Researcher: The target is a glutaredoxin domain-containing protein from Plasmodiophora brassicae. Its site is mostly helical and rich in lysine and arginine, and the binder is an antibody Fv.

Target sequence: MGSSSSKVQLTPEQVTDQYIKSAFIVMFSRTWCLYCKRLKKLLRQLNVDVAIIEVNKHENGSAIMNVLPSISGCQTTPQLFVGGQFVGGSDDVHRLHAEGKFLPLIEERRSSWNK

Starting design: VH: EVKLVESGGGLVKPGGSLKLSCAASGFTFSKYDMSWVRQTADKRLEWVASIWVDGSTYYSGSVKGRFTISRDIARNILYLQMSSLRSEDTAMYYCAREGLIDINFDHWGQGTLVTVSS VL: DVVVTQTPLSLPVSLGDQASISCRSSEVLTTPSGISYLEWYLQKPGQSPKLLIYKASNRFPGVPDRFSGSGSGTDFTLKISRVEAEDLGVYYCFDDSREVYKFGGGTKLEIK

Co-folded model of the target and the binder:
Amino acid sequence: MGSSSSKVQLTPEQVTDQYIKSAFIVMFSRTWCLYCKRLKKLLRQLNVDVAIIEVNKHENGSAIMNVLPSISGCQTTPQLFVGGQFVGGSDDVHRLHAEGKFLPLIEERRSSWNK
Amino acid sequence: EVKLVESGGGLVKPGGSLKLSCAASGFTFSKYDMSWVRQTADKRLEWVASIWVDGSTYYSGSVKGRFTISRDIARNILYLQMSSLRSEDTAMYYCAREGLIDINFDHWGQGTLVTVSS
Amino acid sequence: DVVVTQTPLSLPVSLGDQASISCRSSEVLTTPSGISYLEWYLQKPGQSPKLLIYKASNRFPGVPDRFSGSGSGTDFTLKISRVEAEDLGVYYCFDDSREVYKFGGGTKLEIK
Repeated sequence: MGSSSSKVQLTPEQVTDQYIKSAFIVMFSRTWCLYCKRLKKLLRQLNVDVAIIEVNKHENGSAIMNVLPSISGCQTTPQLFVGGQFVGGSDDVHRLHAEGKFLPLIEERRSSWNK
Repeated sequence: EVKLVESGGGLVKPGGSLKLSCAASGFTFSKYDMSWVRQTADKRLEWVASIWVDGSTYYSGSVKGRFTISRDIARNILYLQMSSLRSEDTAMYYCAREGLIDINFDHWGQGTLVTVSS
Repeated sequence: DVVVTQTPLSLPVSLGDQASISCRSSEVLTTPSGISYLEWYLQKPGQSPKLLIYKASNRFPGVPDRFSGSGSGTDFTLKISRVEAEDLGVYYCFDDSREVYKFGGGTKLEIK
């Protein structure tokens, strides 16, 4: 049964992957989420540029959040991706930073991304 | 030195309106989340409203729909527009800067008094 | 909503005493990674509140080491090892672990 459009359509998983890869660092966020606020504050302090997708305001936000658990294993916000790969939520990134591992992770992935 | 100076308080009748200002200096205003916190005569503190760096605004349930937080980044001023004022809104209103990384109100102004009385 | 309860409401002391102030919450404030987003403020007479402790136990710069914060989960404590005259005032705990910020009701530290 054909739709009114015969164009190739991306699956929800493919669309979400496009958002994940839309910038070097992508954060899925909700504007009212306190853990999202905390991660934003950390990234500002570290001078880390991030593309933020506010899923509570985005037309595809519900579809993205339905798919993200299958990619990241995480159902909540925030979710941070660096170089197209999941890093974690607020607690995870704060822990990596406290261990001195977050900025080196970014620089390692940046060299692969710039290709 | 971080400095926050509130103004615009005064006596107002119930149902009235008032606009508070907070002049900020000594830091890059656009890089910090800002809040209003009030203190009633019994010394209880109550968070009122916040504006985040991204422009999002948040309100306590007691003021939502009546108060509007805003800012002028070019002039380094935080505002609180208060409408439909009630006697319960009588308080000292403080401007507060939210700190970076896991710190909230790291600097407070001196406060400006709002009295709502007939 | 999270409810935070401070005890005692008034704490009369002599200078040089140790003082202990409790803050209890209706919900767990500690994240799975062990971070407790609880703060302590002091408001001295005639002044605005000032931050003393953040993340339950970290002293804000310039705060004397006689102040110490501790606790996790739902129970938190601020201790002053030797009370000085400049420590008198009202102490507040503050919870920002949820979407709505909550202050405790305050504890007045005063001379006997």

How do the two meet?

Modeller: All structures and effects here come from computation, not from measurement. Numbering is sequential along each chain, and binder residues are called heavy or light. Heavy D33 and E98 form salt bridges with target K37 and K41, and light D96 forms one with target R38. Heavy CDR2 reaches from target T31 to R44, while light CDR1 meets target D91.

Researcher: What does light P32→S do in CDR1?

Modeller: The calculation disfavors it. The proline only grazes target D91, and the mutant has no reliable pose, so the contacts leave the result unexplained. The starting sequence remains the working design.

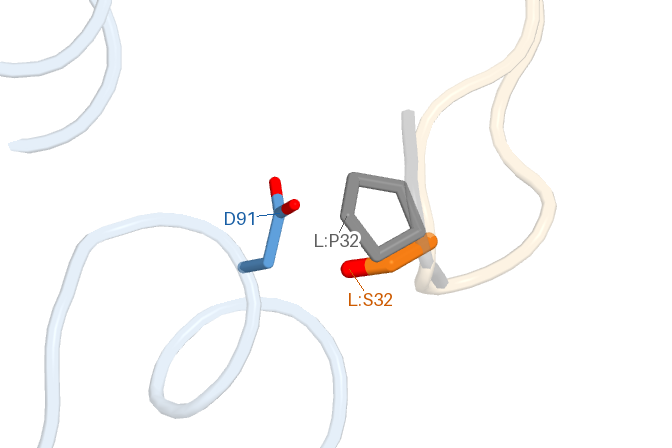
Light P32→S beside target D91, with the old side chain gray, the new one orange and target residues blue. These views use one predicted model apiece and draw its polar contacts as dashes; the text follows the consensus of the predictions, so the two can differ.

Researcher: And heavy E98→F in CDR3?

Modeller: Predicted affinity is lower. The glutamate forms salt bridges with target K37 and K41. The mutant cannot be placed with confidence, but a neutral ring would presumably leave those charges less well compensated.

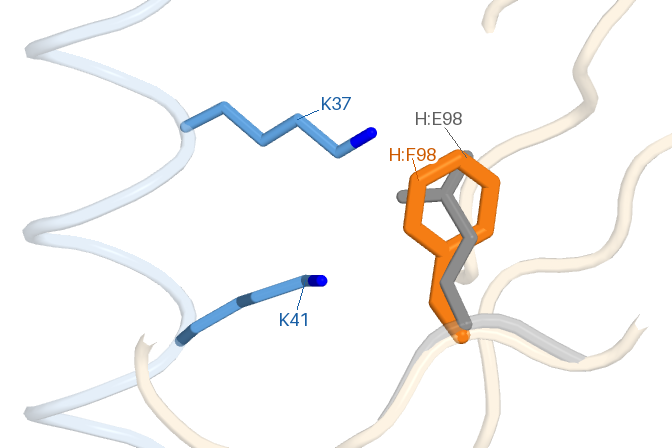
Heavy E98→F with target K37 and K41, the mutant overlaid on the earlier design's pose.

Researcher: What about heavy W52→I in CDR2?

Modeller: It is expected to enhance affinity and enters the working design. Tryptophan rests against target K37, whereas isoleucine lies against both K37 and K40. Heavy Y58 trades its hydrogen bond to the target T31 backbone for one to K40 and gains contact with K37, while light R98 meets target Y35. The smaller side chain may let its neighbors settle more closely.

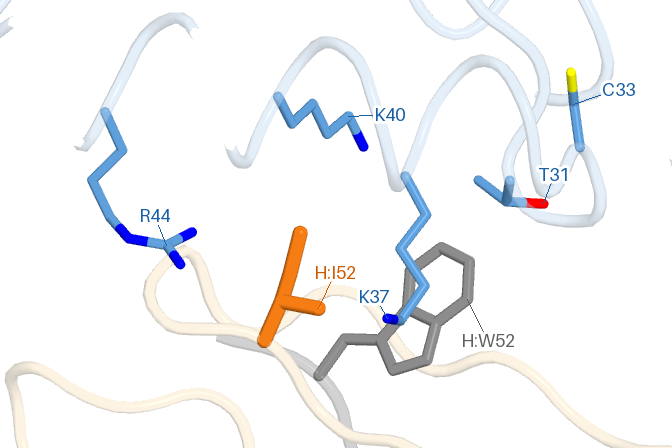
Heavy W52→I among target T31, C33, K37, K40 and R44.

Researcher: How does heavy Y58→F fare together with light S33→A?

Modeller: The pair is disfavored by the calculation. Heavy Y58 in CDR2 hydrogen-bonds to target K40, and light S33 in CDR1 to target D91. Both changes remove a bonding hydroxyl, a plausible cost, but the mutant's pose is uncertain and neither change can be singled out.

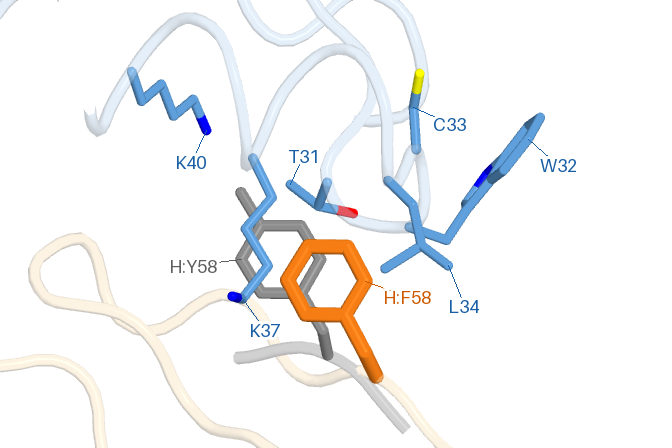
Heavy Y58→F with target T31, W32, C33, L34, K37 and K40.

Researcher: What of heavy S50→H with heavy I52→V, both in CDR2?

Modeller: Predicted affinity is far lower. Heavy S50 just brushes target K37, and heavy I52 lies against K37 and K40. No dependable pose emerges for the mutant. Histidine might crowd the lysine, or the shorter valine might lose packing.

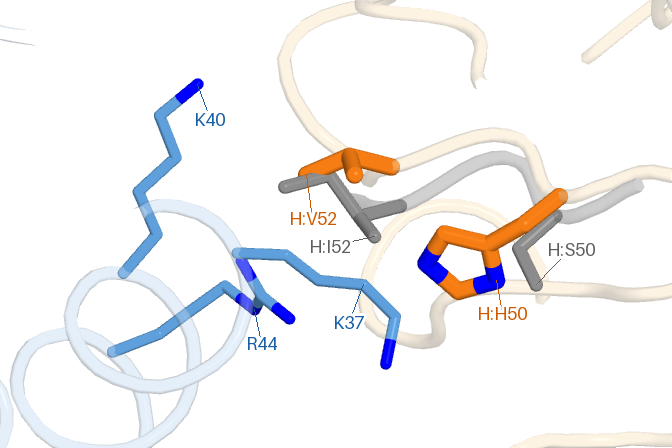
Heavy S50→H and I52→V near target K37, K40 and R44.

Researcher: And heavy V53→D in the same loop?

Modeller: That is expected to reduce affinity. Valine sits against target R44. Aspartate could in principle pair with arginine, yet the mutant has no trustworthy pose, so the nonpolar contact may be worth more than a charge here.

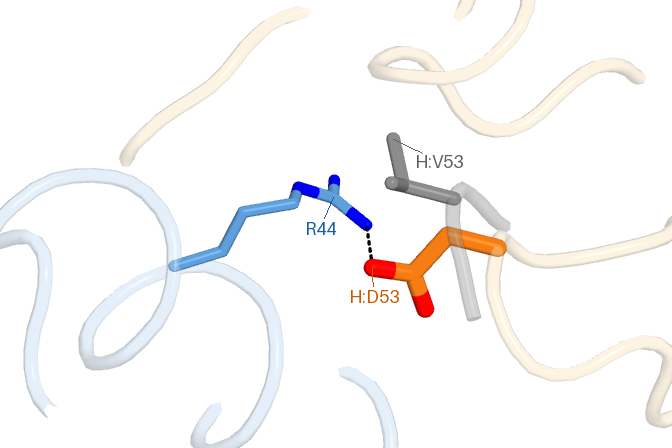
Heavy V53→D beside target R44.

Researcher: What happens with light D96→K in CDR3?

Modeller: The calculation disfavors it. The aspartate holds target R38 through a salt bridge and a backbone hydrogen bond. The new contacts are uncertain, but reversing the charge probably turns attraction into repulsion.

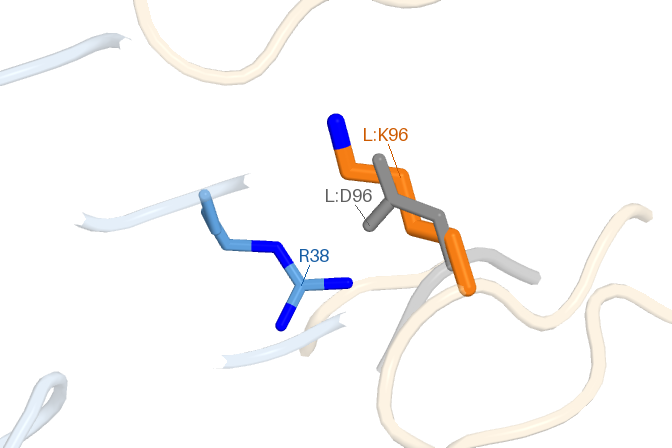
Light D96→K beside target R38.

Researcher: How about light S33→Y in CDR1?

Modeller: Predicted affinity is higher, and the working design takes this change. Serine hydrogen-bonds to target D91 and touches R95. Tyrosine gives up that bonding but lies across target D91, H94 and R95, which suggests that broad coverage of this helix is worth more.

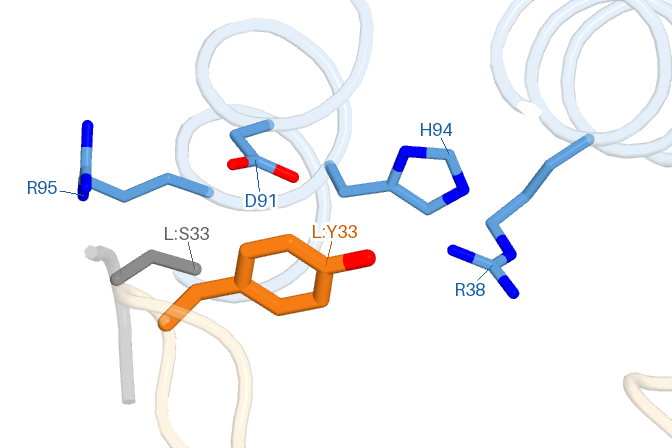
Light S33→Y with target R38, D91, H94 and R95.

Researcher: What does heavy V53→E do?

Modeller: It is disfavored by the calculation. Glutamate keeps valine's contact with target R44 and adds a salt bridge to it, so the contacts alone do not explain the loss. As with aspartate, the cost of stripping water from an acid may outweigh any pairing.

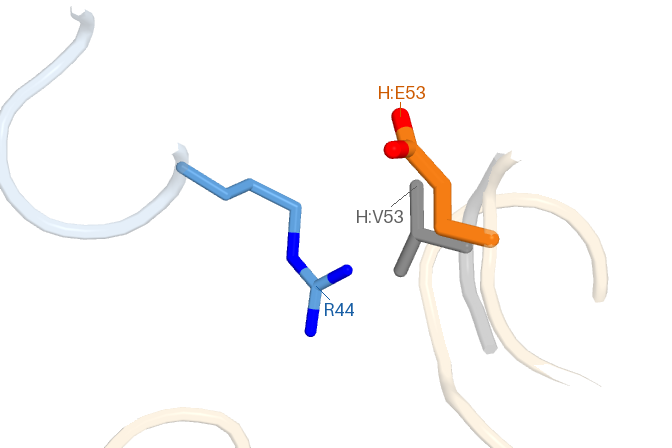
Heavy V53→E beside target R44.

Researcher: And light V100→T in CDR3?

Modeller: Predicted affinity is essentially unchanged, so valine stays. It only skims target L34, and the similarly sized threonine makes no lasting contact. Little seems to be at stake.

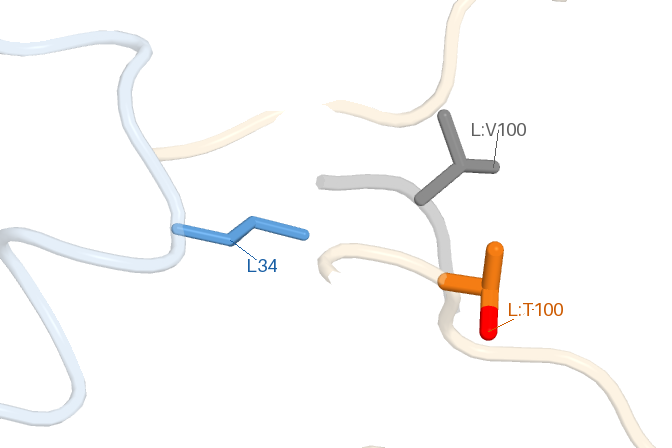
Light V100→T near target L34.

Researcher: What about heavy T57→P in CDR2?

Modeller: The calculation is about neutral, and the change is not kept. Either residue makes only glancing contact with target T31, and the loop apparently tolerates proline's stiffer backbone.

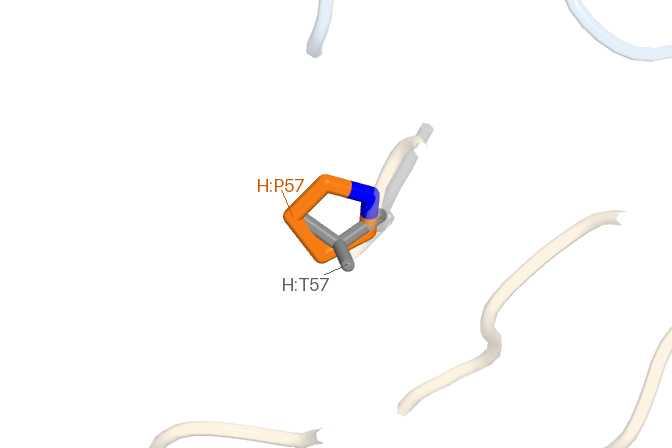
Heavy T57→P, with no target residue near enough to be drawn.

Researcher: How does light Y33→D fare with light Y101→L?

Modeller: Together they are expected to reduce affinity sharply. Light D33 still meets target H94 and R95 but loses D91, whose like charge may repel it. In CDR3, light L101 keeps contact with target L34 but lacks tyrosine's hydrogen bond to K37. Light E99 gains contact with target L34, while light D96 loses its salt bridge and backbone hydrogen bond to target R38. The damage cannot be assigned to either change alone.

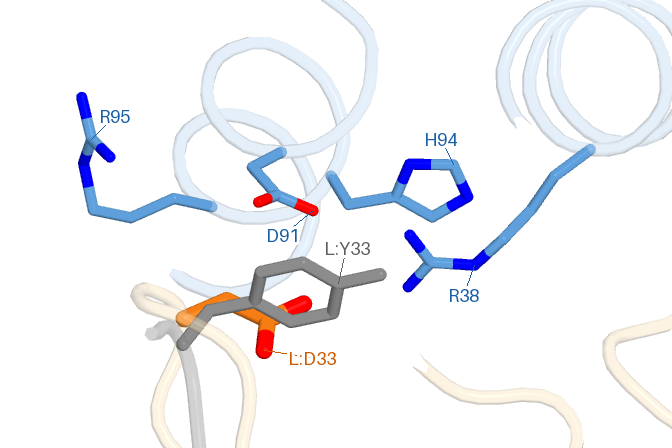
Light Y33→D with target R38, D91, H94 and R95.

Researcher: And heavy I101→L with light P32→S?

Modeller: This mutant is favored by the calculation, and both changes join the working design. At heavy 101 in CDR3, either residue just brushes target Q45. Light P32 rests on target D91, whereas serine hydrogen-bonds to R95, and heavy D33 regains a salt bridge to target K41. Light P32→S alone is disfavored in the starting design, so the neighboring light Y33 may alter its effect, or the leucine may contribute. This mutant cannot separate those readings.

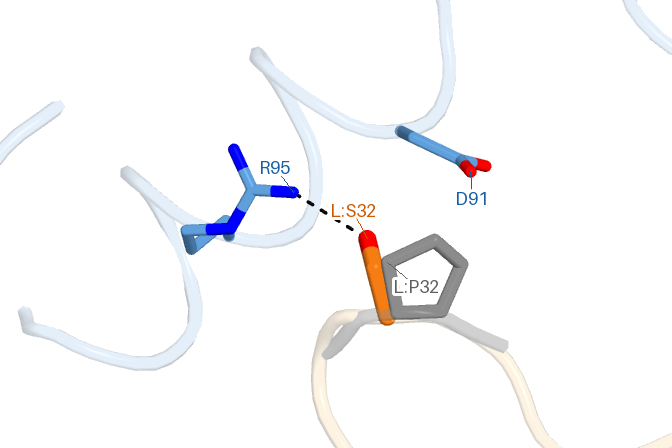
Light P32→S with target D91 and R95.

Researcher: What does heavy I103→D do in CDR3?

Modeller: It is expected to enhance affinity and is carried forward. Isoleucine scarcely reaches target K41, but aspartate forms salt bridges with K37, R38 and K41. Target K41 also gains packing from heavy D33 and a backbone hydrogen bond with heavy D102. An acid appears well suited to this cluster of positive charges.

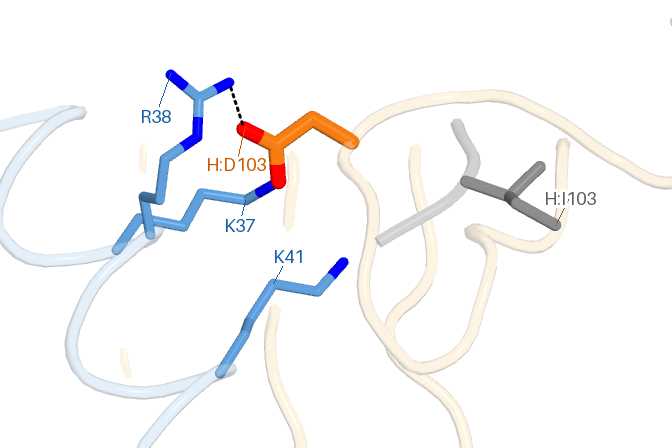
Heavy I103→D with target K37, R38 and K41, the old binder overlaid on the new pose.

Researcher: What of light Y33→H with light R98→F?

Modeller: Predicted affinity is much lower. Histidine keeps contact with target H94 and R95 and reaches A98, but leaves D91. In CDR3, light R98 only grazes target L34 and Y35, whereas phenylalanine presses against Y35 and D91. Light S32 also loses its hydrogen bond to target R95. The fit of light CDR1 may be disturbed, though either change could be responsible.

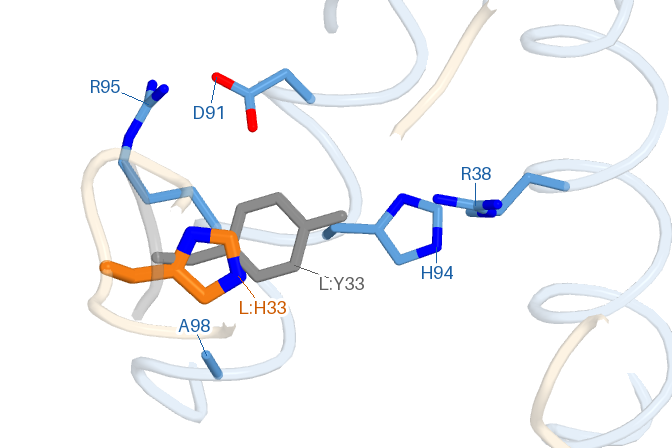
Light Y33→H with target R38, D91, H94, R95 and A98.

Researcher: And light Y33→I on its own?

Modeller: The calculation disfavors it. Where tyrosine spans target D91, H94 and R95, isoleucine meets only R95. The hydrogen bond from light S32 to target R95 disappears, as does the packing of heavy D33 against target K41. A branched nonpolar side chain seems unable to match the ring's reach.

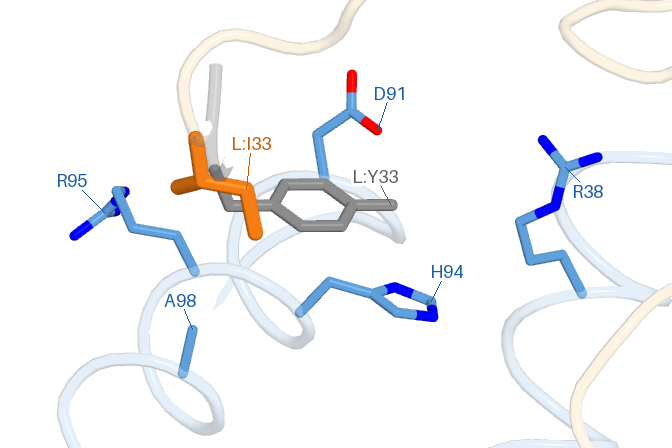
Light Y33→I with target R38, D91, H94, R95 and A98.

Researcher: How about heavy D103→F with light R98→L?

Modeller: The pair is expected to reduce affinity. Phenylalanine gives up the salt bridges to target K37, R38 and K41 and merely skims K41, which also loses heavy D33's packing and the backbone hydrogen bond with heavy D102. Heavy D54 does gain a salt bridge to target K40. Light L98, like the arginine, hardly meets target L34 and Y35. The lost acid is the likelier cause, although it is not isolated here.

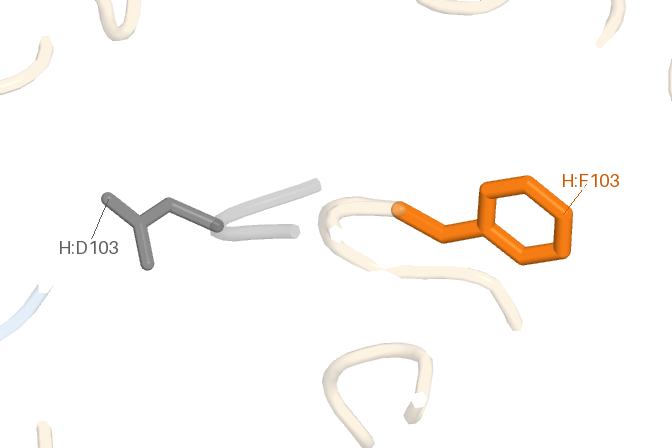
Heavy D103→F, the old binder overlaid on the new pose, with no target residue near enough to be drawn.

Researcher: Which design comes out best overall?

Modeller: The one carrying heavy W52→I, I101→L and I103→D with light P32→S and S33→Y. Its predicted affinity is far higher than the starting design's, and its interface is modelled with confidence.

Final design: VH: EVKLVESGGGLVKPGGSLKLSCAASGFTFSKYDMSWVRQTADKRLEWVASIIVDGSTYYSGSVKGRFTISRDIARNILYLQMSSLRSEDTAMYYCAREGLLDDNFDHWGQGTLVTVSS VL: DVVVTQTPLSLPVSLGDQASISCRSSEVLTTSYGISYLEWYLQKPGQSPKLLIYKASNRFPGVPDRFSGSGSGTDFTLKISRVEAEDLGVYYCFDDSREVYKFGGGTKLEIK

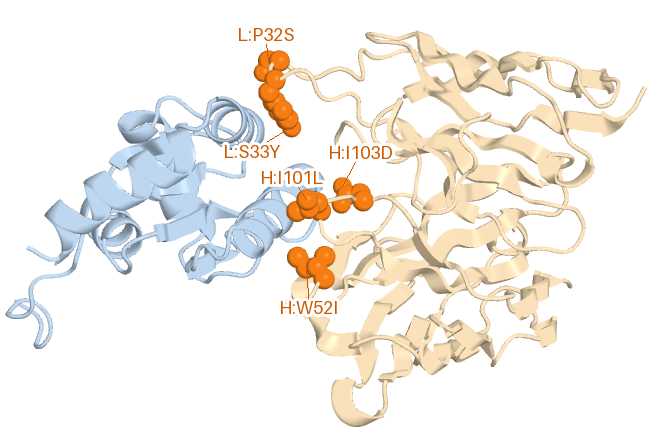
The whole final complex, with the target pale blue, the binder pale orange and side chains that differ from the start as orange spheres.

Researcher: What does this target want from a binder?

Modeller: The predictions favor acids facing target K37, R38 and K41, namely heavy E98, heavy D103 and light D96. Heavy D33 also pairs with target K41 and R44, though no mutant tests it.

Beside that charged center, they favor branched nonpolar side chains: isoleucine at heavy 52 against target K37 and K40, and valine at heavy 53 against target R44. Tyrosine at heavy 58 covers target T31 through L34 and hydrogen-bonds to K40. At light 33, tyrosine is the preferred residue among those tried, spanning target D91, H94 and R95. Serine at light 32 bonds to target R95, but is favored only in a design that also has light Y33 and heavy L101.

The predictions argue against removing or reversing the central acids, replacing light Y33, or putting an acid at heavy 53, even one that forms a salt bridge. Paired changes also suggest caution about enlarging heavy S50, shortening heavy I52, or losing the tyrosines at heavy 58 and light 101.